Researcher: The target is bacterial ferrous iron transport protein A: MTQPEITLDQIRSGRTVRVVRIAGGWGIQQRLNQLGIHPADRIEVLRNGILGGPVLIRTHGIDMALGRGMARHVAVTADASKSGKPEADV

The starting antibody Fv, with heavy (HC) and light (LC) chains each numbered sequentially, is: VH: EVKLQESGPSLVKPSQTLSLTCSVTGDTSLVEILSWIRQFPGNRLEYMGFVRKSGRTYYNPSLKSRISITRDTSKNQYYLDLNSVTTEDTAVYYCANGSLNYWGQGTTVTVSS VL: DIELTQSPATLSVTPGNSVSISCRASQSLFQPGVVSPFFWYQQKSHESPRLLIKYVYIRESGIPSRFSGSGSGTDFTLSINSVETEDLAVYFCQQSRQLPYTFGGGTKLEIK

Backbone model:
Amino acid sequence: MTQPEITLDQIRSGRTVRVVRIAGGWGIQQRLNQLGIHPADRIEVLRNGILGGPVLIRTHGIDMALGRGMARHVAVTADASKSGKPEADV
Amino acid sequence: EVKLQESGPSLVKPSQTLSLTCSVTGDTSLVEILSWIRQFPGNRLEYMGFVRKSGRTYYNPSLKSRISITRDTSKNQYYLDLNSVTTEDTAVYYCANGSLNYWGQGTTVTVSS
Amino acid sequence: DIELTQSPATLSVTPGNSVSISCRASQSLFQPGVVSPFFWYQQKSHESPRLLIKYVYIRESGIPSRFSGSGSGTDFTLSINSVETEDLAVYFCQQSRQLPYTFGGGTKLEIK
């Protein structure tokens, strides 16, 4: 029995996580790339409600309300402490 | 909790440079992006631009050649310079975080000869 | 730039009645996979703007439930159910879909 990957829609409010990979076809990957969500990015989950609704996140100092369908394509590590700096600003 | 507070002169003469400071205290990690917004007489709000802690900026094209936004991370202070002002730059100037949910109290600047 | 047009410019209401404020964007704020970055602010006399509603319909913490937001695409609404005297303010819509961010012209809510 292997442990399934944890996805962004499963992360409780107040947690910071790191993107491991983007799951899905080319269209999903292109959309998440256009939203500025890439592997190795650090994401803070600001609000994730029990009854559903969008997942509010902060990445690169910018907030967005990501739909749960889209969020479940973002595989993350629950261990958010992989980088020395919290932000990547290009 | 974070607190933002604007400071600077309340009166500036036409053609001079308007210079303002935003001081950030409390949980400064909530301010990765610092924005400047101004409000004209008659209530119209205009987003002026931002600076990131990294120093990267965005300026509203309506102000592009006149505006400079900088910061000093060691002081948690952010600066707005607006060159060559006219009476049309008379406004209340606010600083706010990137999500625009934490605002300073605003500082009134009058441009008058 | 995305222009936001609010209507009406002024509302006058008796406490206890409900009102709606409309905001129309010159371009759609839709993006697949995200809720539109559309916001409502309240500004009382001599104060800075206060965030009421984020992402169309999500109330900011501490905002009374009589405030609600709705809409999509280009058309958005702030509703105040059972207006109270403390609600005397100017209300602004705001978009963060594209830079520069823009605000509506404001709606002044007066209490009779």

Where does it sit?

Modeller: Every structure and binding outcome here is computed, not measured. The LC loops cover the target's strand from Asp63 to Leu66 and its surroundings, with LC Val35 and Gly33 making backbone hydrogen bonds to target Ala65 and Gly67. The HC meets target His60, Gly61 and Asp63.

Researcher: How does binding look with isoleucine in place of HC Arg52, lysine in place of HC Arg56 and serine in place of LC Gly33?

Modeller: Very poor; predicted binding deteriorates sharply. In the parent, Arg52 and Gly33 hydrogen-bond to the backbone of target His60 and Gly67, respectively. The mutant has no reliable placement, so no single change can be blamed.

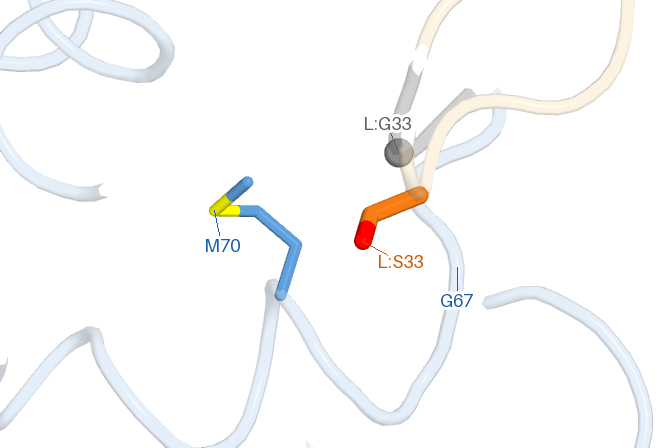
Serine in place of LC Gly33 near target Gly67 and Met70, with the old residue gray, the new orange and the target blue. Only one of the repeated predictions is pictured each time, with dashes for its possible hydrogen bonds; the text goes by what most predictions agree on, which may be fewer bonds.

Researcher: Does lysine in place of HC Arg56, alone, improve binding?

Modeller: No, predicted binding stays about the same. Neither positively charged side chain holds a steady target contact from this CDR-H2 position, and neighbouring contacts shift only a little. The parent stays.

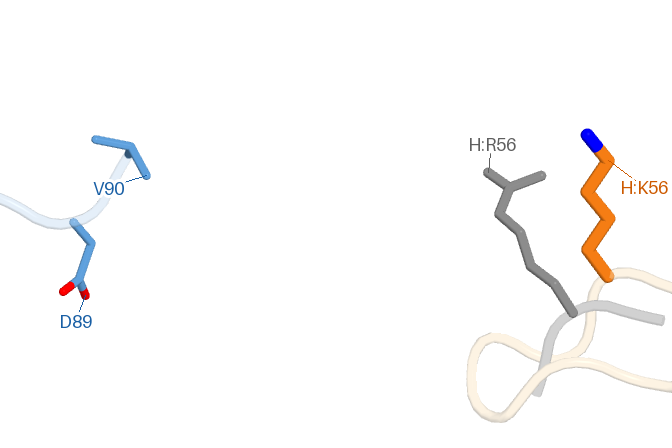
Lysine in place of HC Arg56, with target Asp89 and Val90.

Researcher: Suppose the LC acquires phenylalanine in place of Tyr55, phenylalanine in place of Ile58 and lysine in place of Arg59. Which way would binding move?

Modeller: Upward, by prediction, making this the new parent. Phe55 loses tyrosine's hydrogen bond to the target's Asp63 backbone but lies against Leu56 and Asp63 through Ala65. Phe58 presses on target Arg47, Pro54 and Leu56, which isoleucine only grazed, and Lys59 gains a backbone hydrogen bond to Arg47. Closer CDR-L2 packing may help, but the credit is shared.

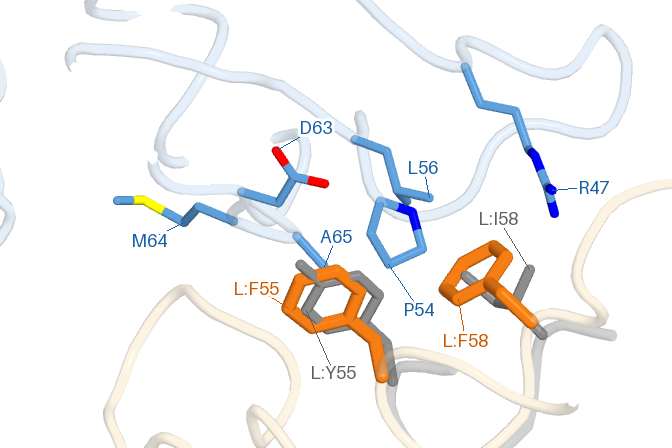
Phenylalanines in place of LC Tyr55 and Ile58, with target Arg47, Pro54, Leu56 and Asp63 through Ala65.

Researcher: Does threonine in place of HC Arg52 make a weaker binder?

Modeller: Yes, weaker in the prediction. Arginine hydrogen-bonds to the target's His60 backbone, whereas threonine makes no lasting contact, presumably being too short.

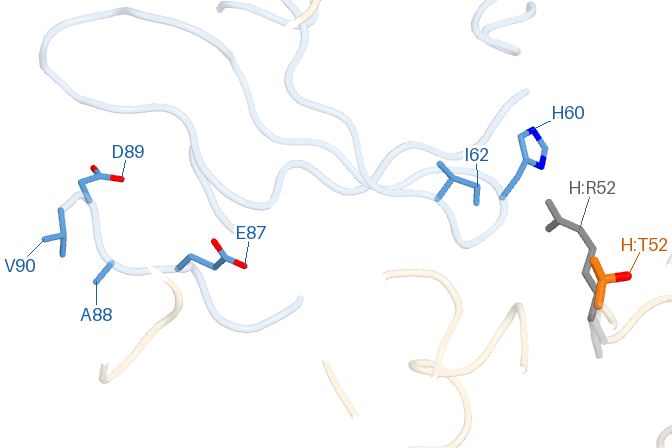
Threonine in place of HC Arg52, with target His60, Ile62 and Glu87 through Val90.

Researcher: Does phenylalanine in place of LC Tyr101 render the binder less effective?

Modeller: Yes, predicted binding is far poorer. This CDR-L3 tyrosine only brushes target Ile62, and phenylalanine loses that touch. So small a contact doesn't explain so large a drop.

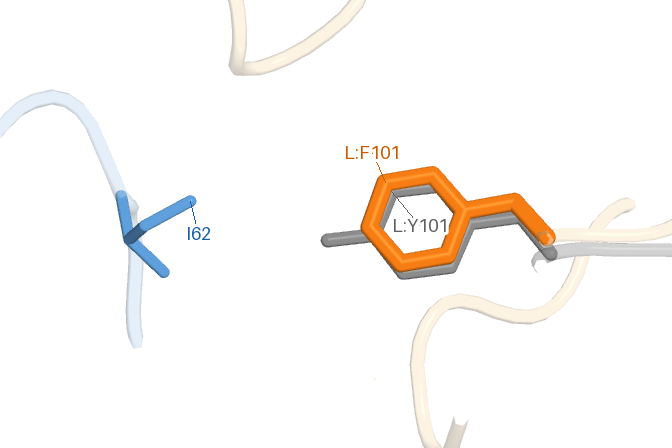
Phenylalanine in place of LC Tyr101, with target Ile62.

Researcher: How does leucine in place of LC Phe58 look?

Modeller: Promising: predicted binding improves, and this becomes the parent. Leucine merely skims target Arg47 and Pro54, where phenylalanine rested against both and Leu56. The contacts don't account for the gain, but the ring is evidently dispensable.

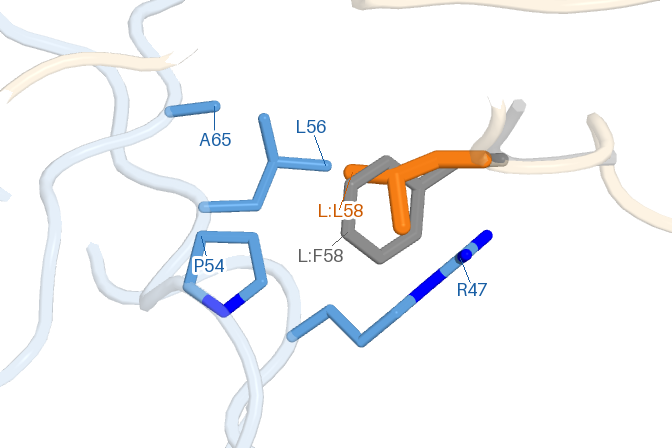
Leucine in place of LC Phe58, with target Arg47, Pro54, Leu56 and Ala65.

Researcher: Does valine in place of LC Gly33 make it bind better?

Modeller: No, it is predicted to bind much worse. The backbone bond to target Gly67 survives and valine adds contact with Arg31 and Met70, but LC Val34 loses target Met64. A side chain here may distort CDR-L1, since glycine permits backbone shapes that other residues resist.

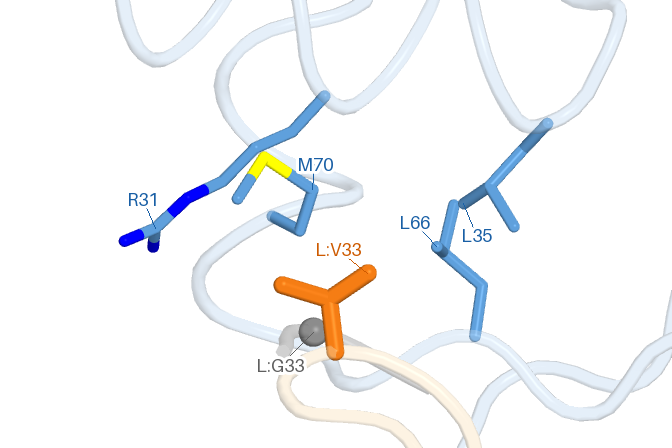
Valine in place of LC Gly33, with target Arg31, Leu35, Leu66 and Met70.

Researcher: If the parent acquires just isoleucine in place of HC Arg52, where does binding go?

Modeller: Downward, the prediction says. The bond to target His60 disappears, and a new one from HC Glu32 to the target's Gly61 backbone doesn't compensate. As with threonine, arginine's long reach and hydrogen-bond donors seem to be missed.

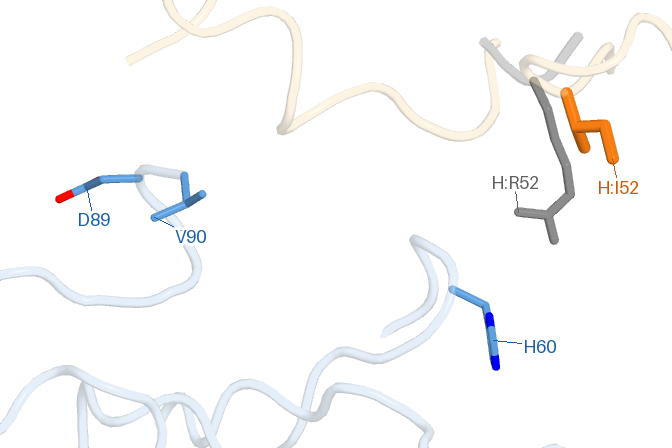
Isoleucine in place of HC Arg52, with target His60, Asp89 and Val90.

Researcher: On the LC, do tyrosine in place of Phe55, isoleucine in place of Leu58 and glutamine in place of Leu99 weaken binding?

Modeller: Yes, predicted binding is much weaker. Tyr55 lacks phenylalanine's contact with target Asp63, Ile58 meets only Pro54, and position 99 has no steady contact either way. LC Lys59 also loses its bond to target Arg47, and LC Val34 its contact with Met64. CDR-L2 may sit less well, though no change is isolated.

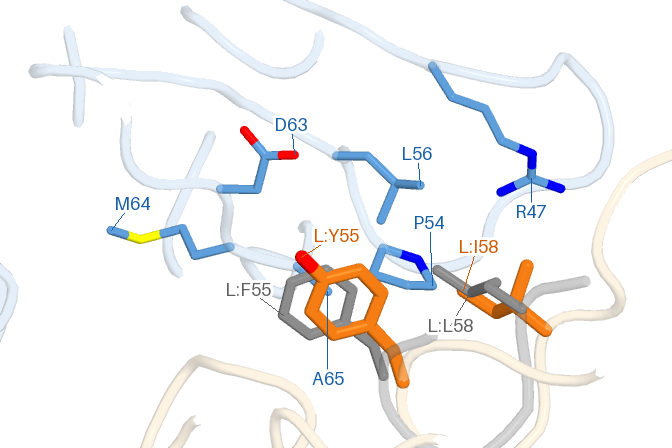
Tyrosine in place of LC Phe55 and isoleucine in place of LC Leu58, with target Arg47, Pro54, Leu56 and Asp63 through Ala65.

Researcher: Is the binder less effective with lysine in place of HC Ser99, tryptophan in place of HC Asn101 and leucine in place of LC Phe55?

Modeller: Yes, far less, by prediction, and no dependable binding arrangement emerges. All three parent residues meet target Asp63, the serine and asparagine through hydrogen bonds. Lysine could in principle pair with aspartate, but together these changes may crowd or dismantle that cluster.

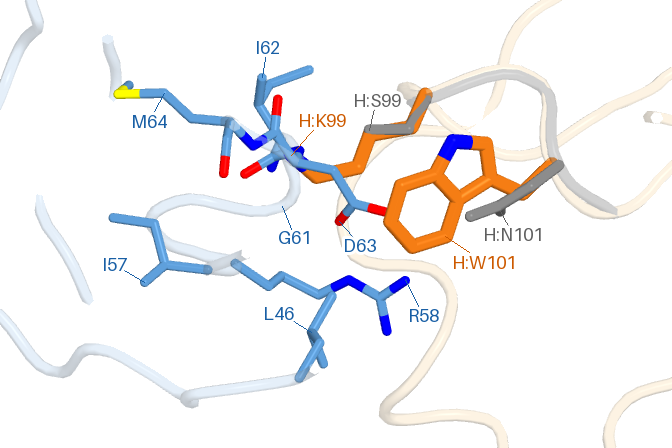
Lysine in place of HC Ser99 and tryptophan in place of HC Asn101, overlaid on the parent's pose near target Arg58 and Gly61 through Met64.

Researcher: How does valine in place of HC Ile33 look?

Modeller: Unremarkable, with predicted binding essentially unchanged. Isoleucine rests on target Gly61 and Ile62, while the shorter valine lightly touches those and His60. Snug packing here seems to matter little. The parent keeps isoleucine.

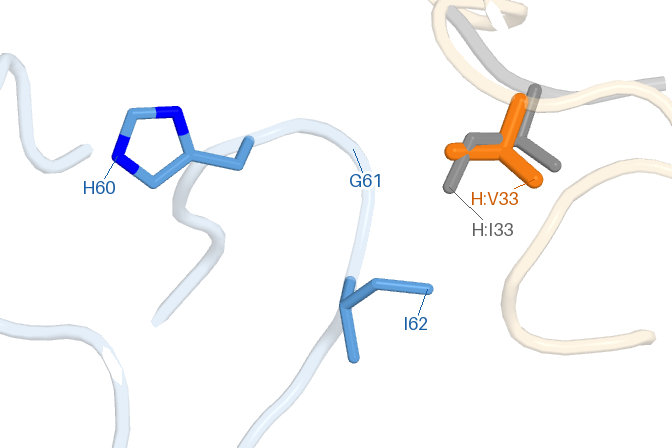
Valine in place of HC Ile33, with target His60, Gly61 and Ile62.

Researcher: Does tryptophan in place of LC Gly33 improve binding?

Modeller: No, modelled binding falls steeply. Tryptophan keeps the backbone bond to target Gly67 and adds contact with Gly69 and Met70. With valine faring badly too, glycine's flexibility or small size probably outweighs the added surface.

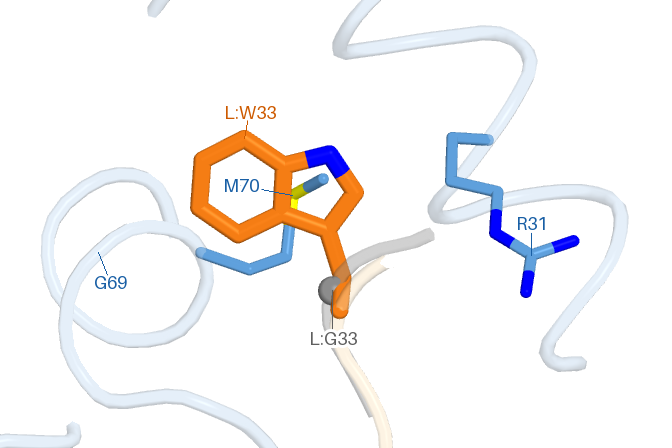
Tryptophan in place of LC Gly33, with target Arg31, Gly69 and Met70.

Researcher: Which way would tyrosine in place of HC Ser99 move binding?

Modeller: Downward, as predicted for this mutant. Tyrosine hydrogen-bonds to target Arg58 and spreads over Gly61 through Asp63, but forfeits serine's bond to the Asp63 backbone. HC Ile33 also loses target Ile62, and LC Val34 loses Met64, suggesting that the bulky ring displaces its surroundings.

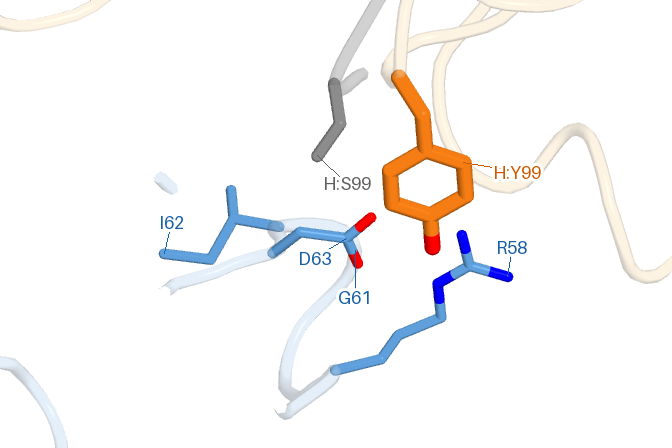
Tyrosine in place of HC Ser99, with target Arg58, Gly61, Ile62 and Asp63.

Researcher: Does isoleucine in place of LC Pro32 make a weaker binder?

Modeller: No, computed binding is about the same. Proline leans against target Arg31, while isoleucine makes a backbone hydrogen bond to it, apparently an even trade. Proline stays.

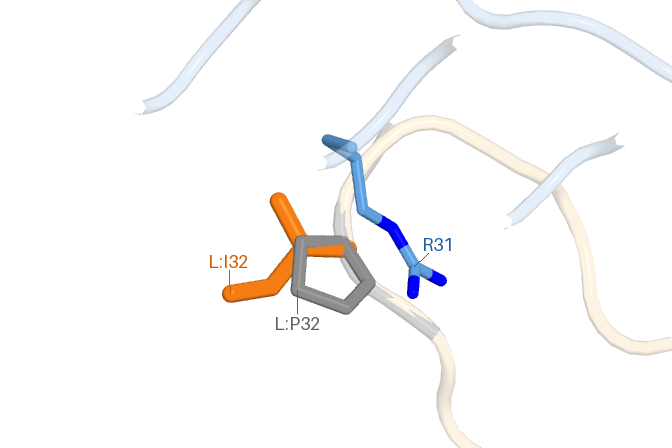
Isoleucine in place of LC Pro32, with target Arg31.

Researcher: Does asparagine in place of HC Arg56 render the binder less effective?

Modeller: No; it is predicted to be about equally effective, so the parent stands. Neither residue engages the target steadily, and the positive charge appears unnecessary.

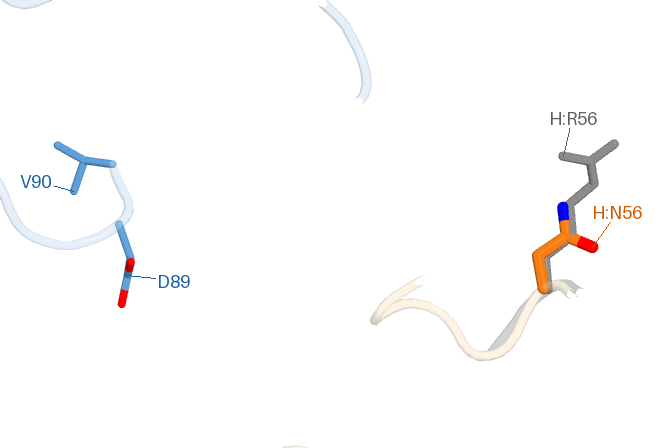
Asparagine in place of HC Arg56, with target Asp89 and Val90.

Researcher: Which design is best overall?

Modeller: The one carrying LC Phe55, Leu58 and Lys59, predicted to bind far better than the start, with a confidently modelled interface: VH: EVKLQESGPSLVKPSQTLSLTCSVTGDTSLVEILSWIRQFPGNRLEYMGFVRKSGRTYYNPSLKSRISITRDTSKNQYYLDLNSVTTEDTAVYYCANGSLNYWGQGTTVTVSS VL: DIELTQSPATLSVTPGNSVSISCRASQSLFQPGVVSPFFWYQQKSHESPRLLIKFVYLKESGIPSRFSGSGSGTDFTLSINSVETEDLAVYFCQQSRQLPYTFGGGTKLEIK

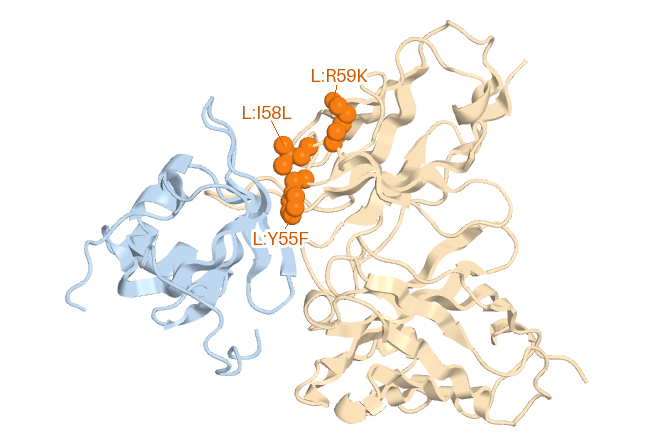
The final complex, with the target pale blue, the binder pale orange and side chains that differ from the start as orange spheres.

Researcher: What does this target want from a binder?

Modeller: The predictions favor backbone pairing flanked by hydrophobic packing. LC Gly33 and Val35 bond to target Gly67 and Ala65, while LC Val34 covers target Leu35, Met64 and Leu66. In CDR-L2 they favor leucine over phenylalanine at 58, alongside Phe55 over target Leu56 and Lys59 beside target Arg47, though those two are never tested alone.

They also favor small polar residues at HC 99 and 101 around target Asp63, the long HC Arg52 reaching target His60, and tyrosine at LC 101, for unclear reasons. HC 33, HC 56 and LC 32 tolerate the changes tried. Avoid side chains at LC 33, bulk at HC 99 and short residues at HC 52; extra contact alone does not ensure better predicted binding.